Student: The target is an ACT domain-containing protein from the Telluria group: MPIPAPPRYSGSMELHEKIFRLRVERDVATATMETVLAVLRRGGLGLHSLSMAPGRHGVDVHVRVQADAPEPLLLCRLRLCNIIGVLKIRELPSAPDRRT

The starting binder is an antibody Fv: VH: QVQLTESGPGLVAPSQSLSITCTVSGFSLEDYLVHWVRQPPGKGLEWLVVIISEEYAMYNSALKSRLSISKDNSKSQVFLKMNSLQTDDTAMYYCARQMYFDYWGQGTTLTVSS VL: DIELTQSPATLSVTPGDSVSLSCRASQSVGHNLHWYQQKSHESPRLLIKYASRLHSGIPSRFSGSGSGTDFTLSINSVETEDFGMYFCQQSVDLPLTFGGGTKLEIK

Predicted starting complex, target first:
Amino acid sequence: MPIPAPPRYSGSMELHEKIFRLRVERDVATATMETVLAVLRRGGLGLHSLSMAPGRHGVDVHVRVQADAPEPLLLCRLRLCNIIGVLKIRELPSAPDRRT
Amino acid sequence: QVQLTESGPGLVAPSQSLSITCTVSGFSLEDYLVHWVRQPPGKGLEWLVVIISEEYAMYNSALKSRLSISKDNSKSQVFLKMNSLQTDDTAMYYCARQMYFDYWGQGTTLTVSS
Amino acid sequence: DIELTQSPATLSVTPGDSVSLSCRASQSVGHNLHWYQQKSHESPRLLIKYASRLHSGIPSRFSGSGSGTDFTLSINSVETEDFGMYFCQQSVDLPLTFGGGTKLEIK
Repeated sequence: MPIPAPPRYSGSMELHEKIFRLRVERDVATATMETVLAVLRRGGLGLHSLSMAPGRHGVDVHVRVQADAPEPLLLCRLRLCNIIGVLKIRELPSAPDRRT
Repeated sequence: QVQLTESGPGLVAPSQSLSITCTVSGFSLEDYLVHWVRQPPGKGLEWLVVIISEEYAMYNSALKSRLSISKDNSKSQVFLKMNSLQTDDTAMYYCARQMYFDYWGQGTTLTVSS
Repeated sequence: DIELTQSPATLSVTPGDSVSLSCRASQSVGHNLHWYQQKSHESPRLLIKYASRLHSGIPSRFSGSGSGTDFTLSINSVETEDFGMYFCQQSVDLPLTFGGGTKLEIK
């Protein structure tokens, strides 16, 4: 299924969140991160934070993303895995819901 | 050495259930997606399911009502169950990793016959 | 679902010939198109990932090109071990789908 333009979901009282750790190929890191951000935007995901640091085997990237529903977050992992330059990806444990 | 190995029952009667296991080595199930793909004799490949986490999977909608998948990251195992088997479920069943399938198991044959 | 149409269905050649196999997608898959070889009684083997990236360990006589909806796998100077089935696969949308295959056979 092609990805439609993301719906604007208002009225949700529940905030869903995931943290992904990506390993990104050093020589193409800038282009790879442009694609990562495009995946987040097209998926309708909120970007809470992003950090990058050099690692031994590439660039280590932590991205914290939020959505009004869980489905966009599930698809996000699949789409991030599909990016040229993302060498591997792992979901990290996230803090409990931070609506307080 | 990256390796995937399927194991299953071989022969199953119609209306029964299939349970097959993919055992992996050389990588962590936390870092790589594992999929199940099947191939009927002499035919093409059909994607069945991907396990995303211990709690979530995404299924081929044509088969979703009959499939369930789970994994145990600590045992490096992925488990597939398919209910209500029919003769046209006869196929080679593969597990494979990533979104471009860089490693495949050798496959396990399922024959559904009375 | 994204349909992948491979042509020709069968391609008969003599070793040493150069060949091209086609894969067309029913809608754009960008560069997320991958090619596999499958010999009798074997698992598929990844040849090309992301339309044009040669997979580690694959001979350089294999190459891939294309983007969007039209893709080509090329084999320069076919060798006897190259005969078998070739499949394309898209990874842009679920369900992941494969083409129907092209059989490469000896003339």

Where do they meet?

Tutor: H: and L: mark the binder's heavy and light chains, each numbered sequentially; target residues have no prefix. The binder covers a helical patch of L74, L75, R77, L78, C81 and N82, while H:E30 and H:D31 form salt bridges to a strand bearing K88 and R90. All structures and binding effects here are computed and would need testing by experiment.

Student: What is the expected outcome of L:S91F+L:L94I?

Tutor: Much diminished binding is predicted. In CDR-L3, L:S91 hydrogen-bonds to N82 through backbone and side chain, and L:L94 rests on L78. The mutant cannot be placed reliably. Phenylalanine lacks the hydroxyl and may crowd N82, though neither swap is isolated.

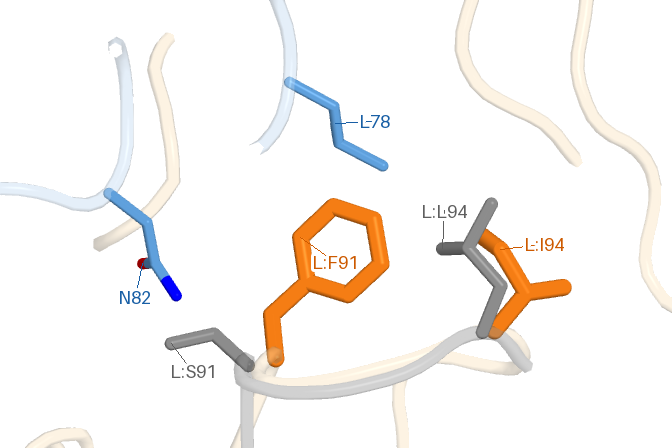
L:S91F+L:L94I beside L78 and N82, with old side chains gray, new ones orange and target residues blue. In every panel, a dashed line is a polar contact in that particular model; some don't hold up in repeat predictions, and the text doesn't count them.

Student: Briefly, what is the consequence of H:Y32F+H:E54D?

Tutor: Predicted improvement, making this the incumbent, the design that subsequent swaps build on. The CDR-H1 ring still lies against K88 without its hydroxyl, while neither acid at H:54 makes steady contact. Elsewhere, H:Q98 gains a hydrogen bond to the L87 backbone and L:R53 meets I84. Either swap might help the loops settle.

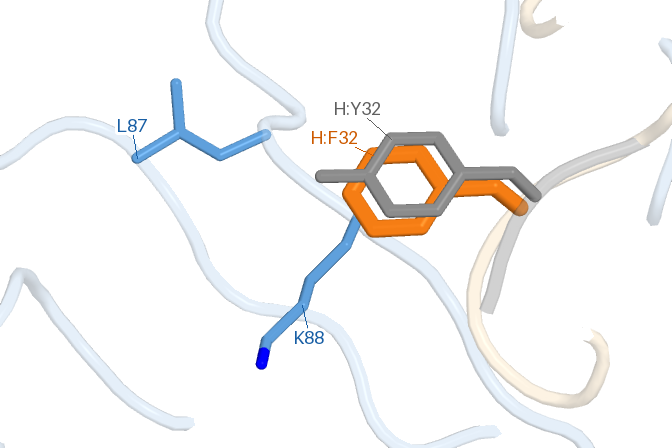
H:Y32F with L87 and K88.

Student: Does L:N32E+L:R53K weaken or strengthen the grip?

Tutor: It is predicted to weaken it greatly, leaving no dependable pose. In the incumbent, L:N32 only grazes N82, while L:R53 pairs with E25 and leans on I84. Lysine keeps the charge but lacks arginine's broad, flat tip, and glutamate may be costly to bury.

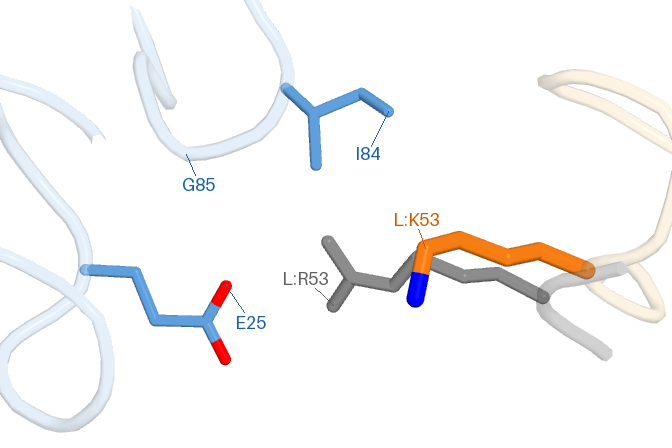
L:R53K with E25, I84 and G85.

Student: What should I expect from H:F32Q+H:Y56W?

Tutor: Far poorer predicted binding. The CDR-H2 tryptophan keeps L74 and reaches P70 and the stretch from P4 to P7. But glutamine leaves K88 and just brushes R77, H:E30 loses R90, and H:D31 stops packing against K88. The added contacts apparently cannot repay a loosened hold on the strand.

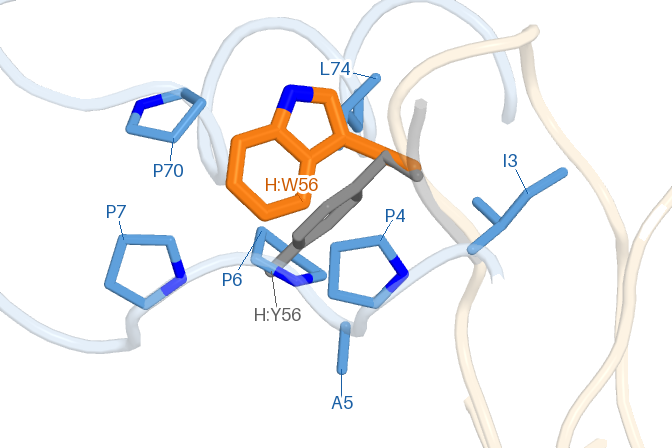
H:Y56W with I3 through P7, P70 and L74, the old binder laid onto the new pose.

Student: Sum up the effect of H:V34I+L:N32Y.

Tutor: Modelled improvement, and both swaps join the incumbent. The CDR-L1 tyrosine lies against N82, which asparagine hardly reached. Neither residue at H:34 steadily touches the target. The ring's broader surface is a plausible cause, but isoleucine could help from within the antibody.

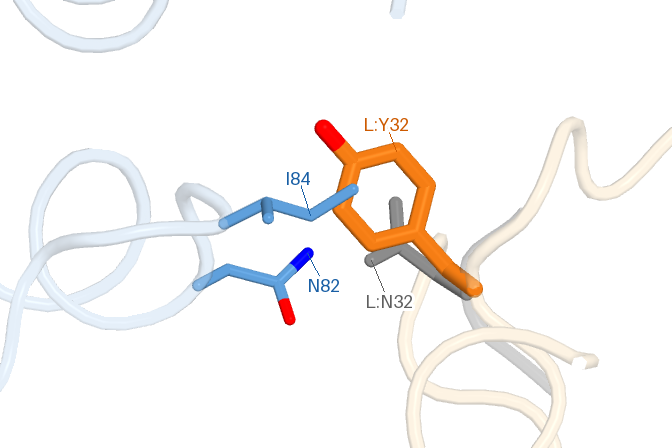
L:N32Y with N82 and I84.

Student: Does H:I52W+H:M99Q loosen or tighten the hold?

Tutor: It is expected to loosen it severely, and no convincing pose is found. H:I52 sits against R77 and L78, its backbone bonding to R77, and H:M99 covers L78, C81 and N82. Tryptophan may be too bulky, and glutamine too polar, for this largely greasy centre.

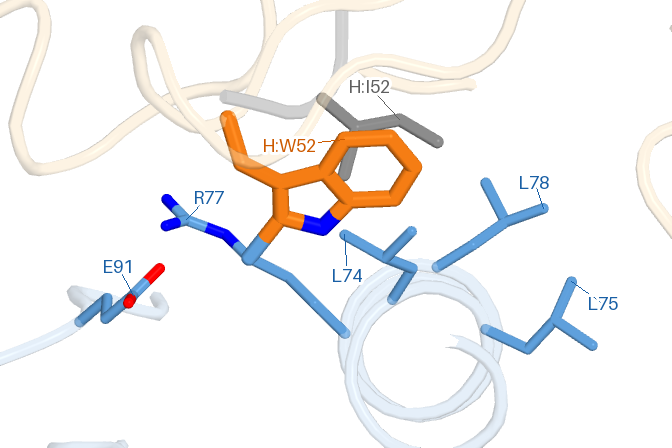
H:I52W with L74, L75, R77 and L78.

Student: What is the likely outcome of H:F32D?

Tutor: Binding is predicted to be much weaker. The ring's contact with K88 disappears, and aspartate finds no steady partner despite its complementary charge. The pose shifts toward I3, P6 and P7, while H:E30 loses its bonds to R77 and R90 and H:D31 its backbone bond to I89. This suggests that the ring helps position the whole loop.

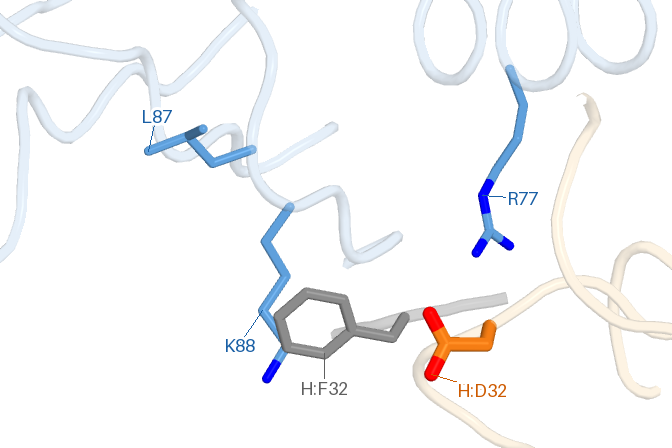
H:F32D with R77, L87 and K88.

Student: In brief, how does H:Q98N+H:M99F fare?

Tutor: A steep predicted decline. In CDR-H3, asparagine is a carbon shorter than glutamine and loses the bond to the L87 backbone. Phenylalanine touches L78, C81 and N82 as methionine did. Lost reach is the visible change, though the rigid ring may also fit less well.

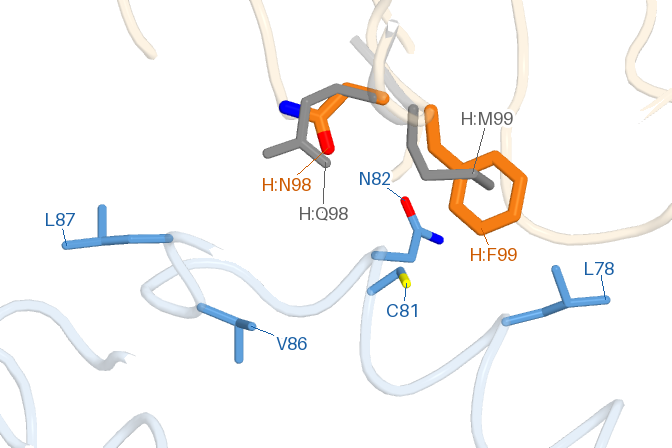
H:Q98N+H:M99F with L78, C81, N82 and L87.

Student: Is the predicted grip weaker or stronger with H:D31Q?

Tutor: Far weaker in the prediction, with no trustworthy placement. H:D31 forms salt bridges with K88 and R90, rests against K88, and bonds backbone to backbone with I89. Neutral glutamine cannot form those bridges, and its extra length may disturb the backbone pairing.

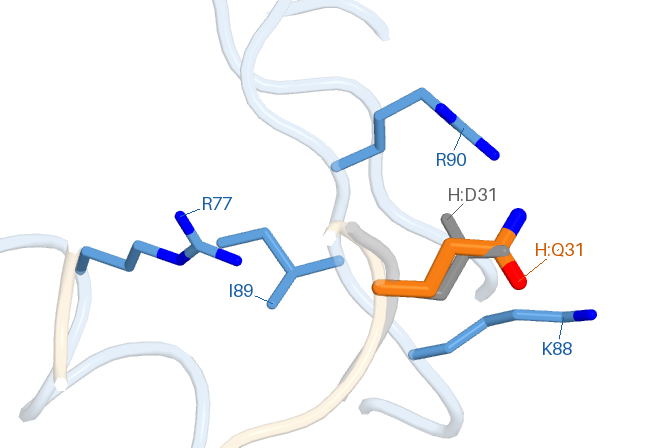
H:D31Q with K88, I89 and R90.

Student: What is expected of H:F32Q+H:Q98L?

Tutor: Greatly reduced binding, as modelled. H:Q32 gives up the contact with K88. Leucine's side chain cannot hydrogen-bond to L87 and merely skims C81. H:D31 also loses its bond to I89, so the pair seems to undo neighbouring attachments along the strand.

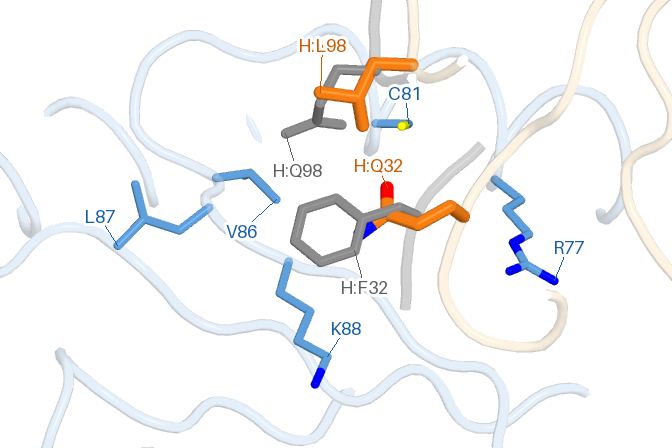
H:F32Q+H:Q98L with C81, L87 and K88.

Student: Give a short verdict on H:D31V+L:L94V.

Tutor: A large computed decline. H:V31 still touches K88, but the salt bridges and I89 bond are gone. The shorter L:V94 scarcely reaches L78. Packing also lapses between H:L33 and R77 and between H:I52 and L78, so both strand and helix appear less well held.

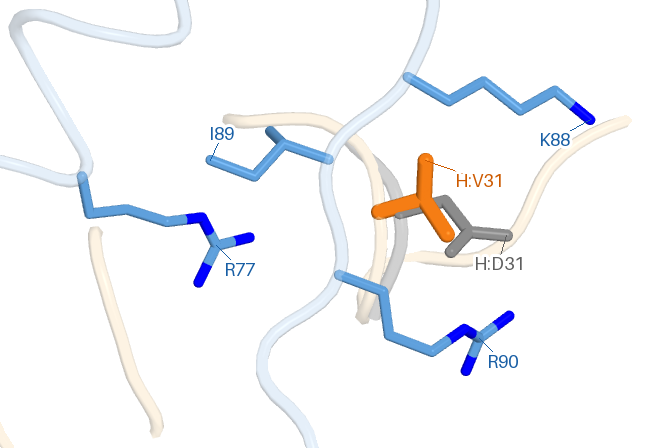
H:D31V with R77, K88, I89 and R90.

Student: Does H:M99F+L:Y32N weaken or strengthen predicted binding?

Tutor: It is expected to weaken it sharply, and no reliable pose emerges. The reversion takes the tyrosine off N82, while a stiff ring replaces flexible methionine over L78, C81 and N82. Each new residue allowed a pose in an earlier design, so the combination may matter.

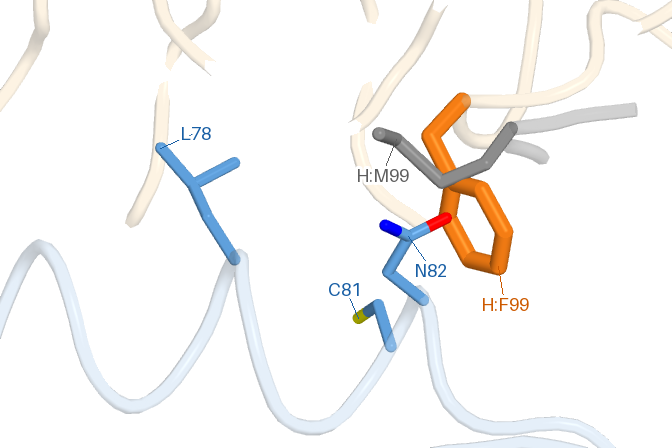
H:M99F with L78, C81 and N82.

Student: What outcome is likely for H:M58Y+L:S91Q?

Tutor: Much diminished binding is expected, with the placement left uncertain. H:M58 lies on L75, where tyrosine may fit awkwardly. Glutamine can hydrogen-bond, but may be too long to stand in for serine at N82. Both mutants enlarging L:S91 fare badly, although each carries another swap.

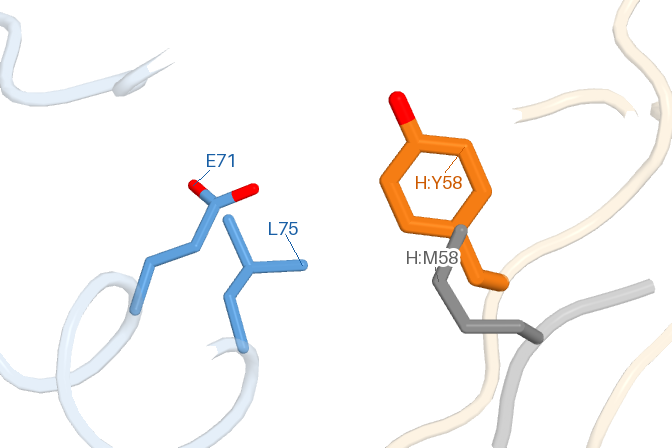
H:M58Y with E71 and L75.

Student: Describe the consequence of H:E30W+H:M99Q in a phrase.

Tutor: A heavy predicted loss. Tryptophan preserves the backbone bond to R77 and still touches R90, but forfeits the salt bridge. Glutamine keeps L78 and C81 while losing N82. Either loss could be responsible.

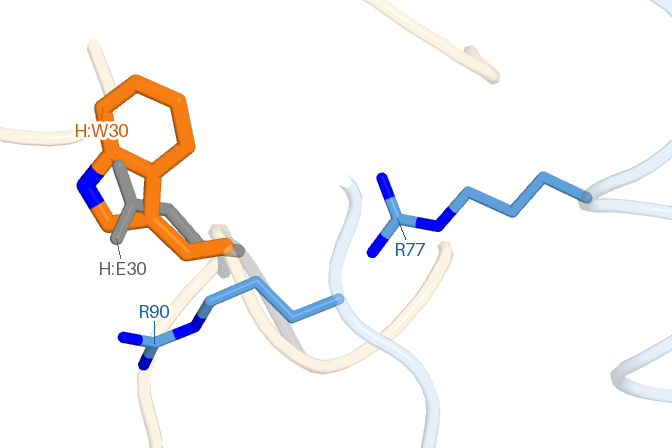
H:E30W with R77 and R90.

Student: Does H:Y56F loosen or tighten the grip?

Tutor: It is predicted to tighten it, and this mutant becomes the incumbent. Tyrosine rested on L74; phenylalanine rests on both L74 and L75. Only a hydroxyl is removed, which likely lets the ring settle against the two nonpolar leucines.

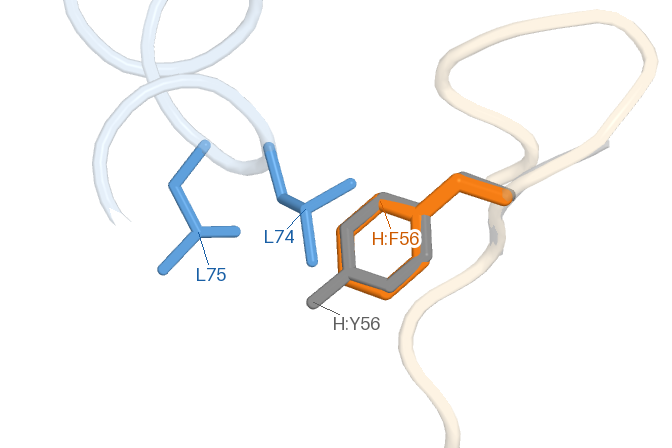
H:Y56F with L74 and L75.

Student: What is the expected result of H:F32E?

Tutor: Predicted binding falls sharply. Glutamate leaves K88 and only grazes R77. H:E30 loses R90, and H:D31 no longer packs against K88. As with aspartate, an added acid seems a poor substitute for an aromatic surface against the lysine.

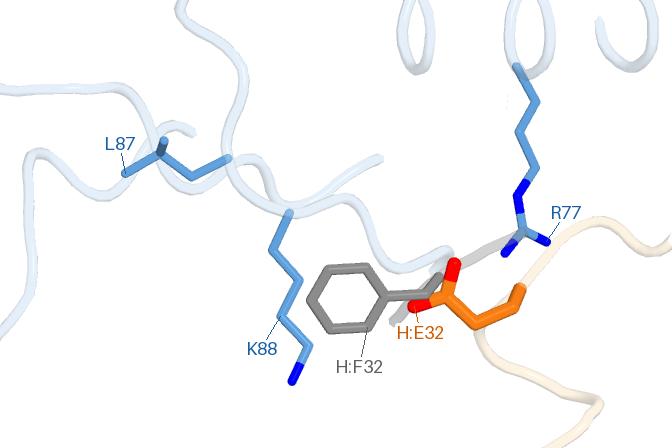
H:F32E with R77, L87 and K88.

Student: And the short answer for H:L33R?

Tutor: A large modelled decline. H:L33 nestles among R77, L78 and C81, and the mutant has no credible pose. Arginine would plausibly crowd this spot and bury a positive charge beside R77.

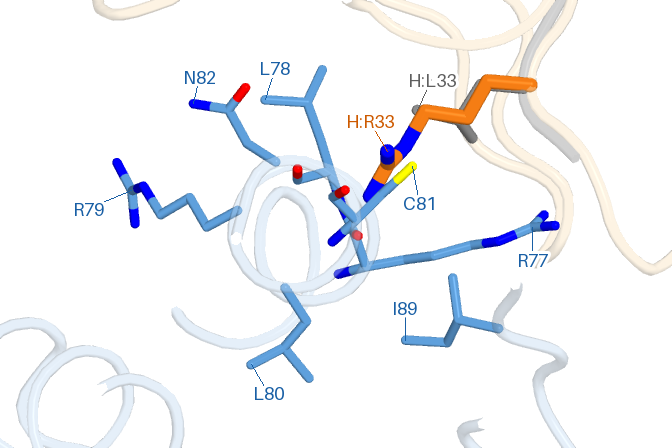
H:L33R with R77, L78 and C81, the mutant laid onto the earlier design's pose.

Student: Which design is best overall?

Tutor: The one carrying H:Y32F+H:V34I+H:E54D+H:Y56F+L:N32Y, predicted to be far better than the start, with a confidently modelled interface: VH: QVQLTESGPGLVAPSQSLSITCTVSGFSLEDFLIHWVRQPPGKGLEWLVVIISDEFAMYNSALKSRLSISKDNSKSQVFLKMNSLQTDDTAMYYCARQMYFDYWGQGTTLTVSS VL: DIELTQSPATLSVTPGDSVSLSCRASQSVGHYLHWYQQKSHESPRLLIKYASRLHSGIPSRFSGSGSGTDFTLSINSVETEDFGMYFCQQSVDLPLTFGGGTKLEIK

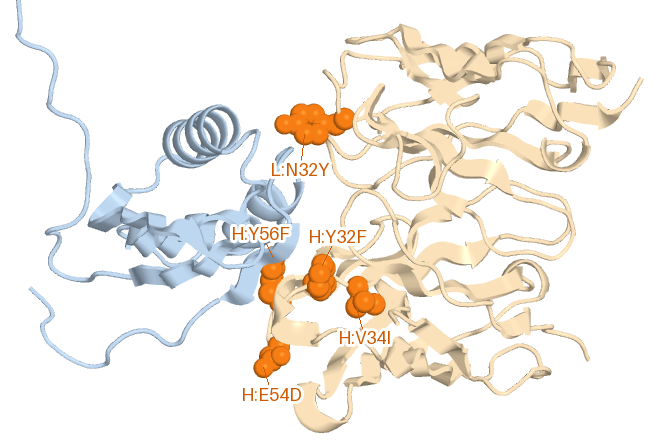
The final complex, with the target pale blue, the binder pale orange and side chains that differ from the start as orange spheres.

Student: What does this target want from a binder?

Tutor: Along the strand, the predictions favor acids at H:30 and H:31 facing R90 and K88, an aromatic ring at H:32, and glutamine at H:98 reaching the L87 backbone.

Over the helix, they favor nonpolar side chains of fitting size: H:L33, H:I52, H:M99 and L:L94 around L78, H:F56 on L74 and L75, and H:M58 on L75. N82 suits the small, polar L:S91 and the ring of L:Y32, while L:R53 pairs with E25 nearby.

Single swaps give the clearest evidence, at H:31, H:32, H:33 and H:56; the rest is inferred from pairs. The predictions argue against neutralizing the CDR-H1 acids, trading the H:32 ring for an acid or amide, and forcing bulk or charge into the centre around L78 and C81.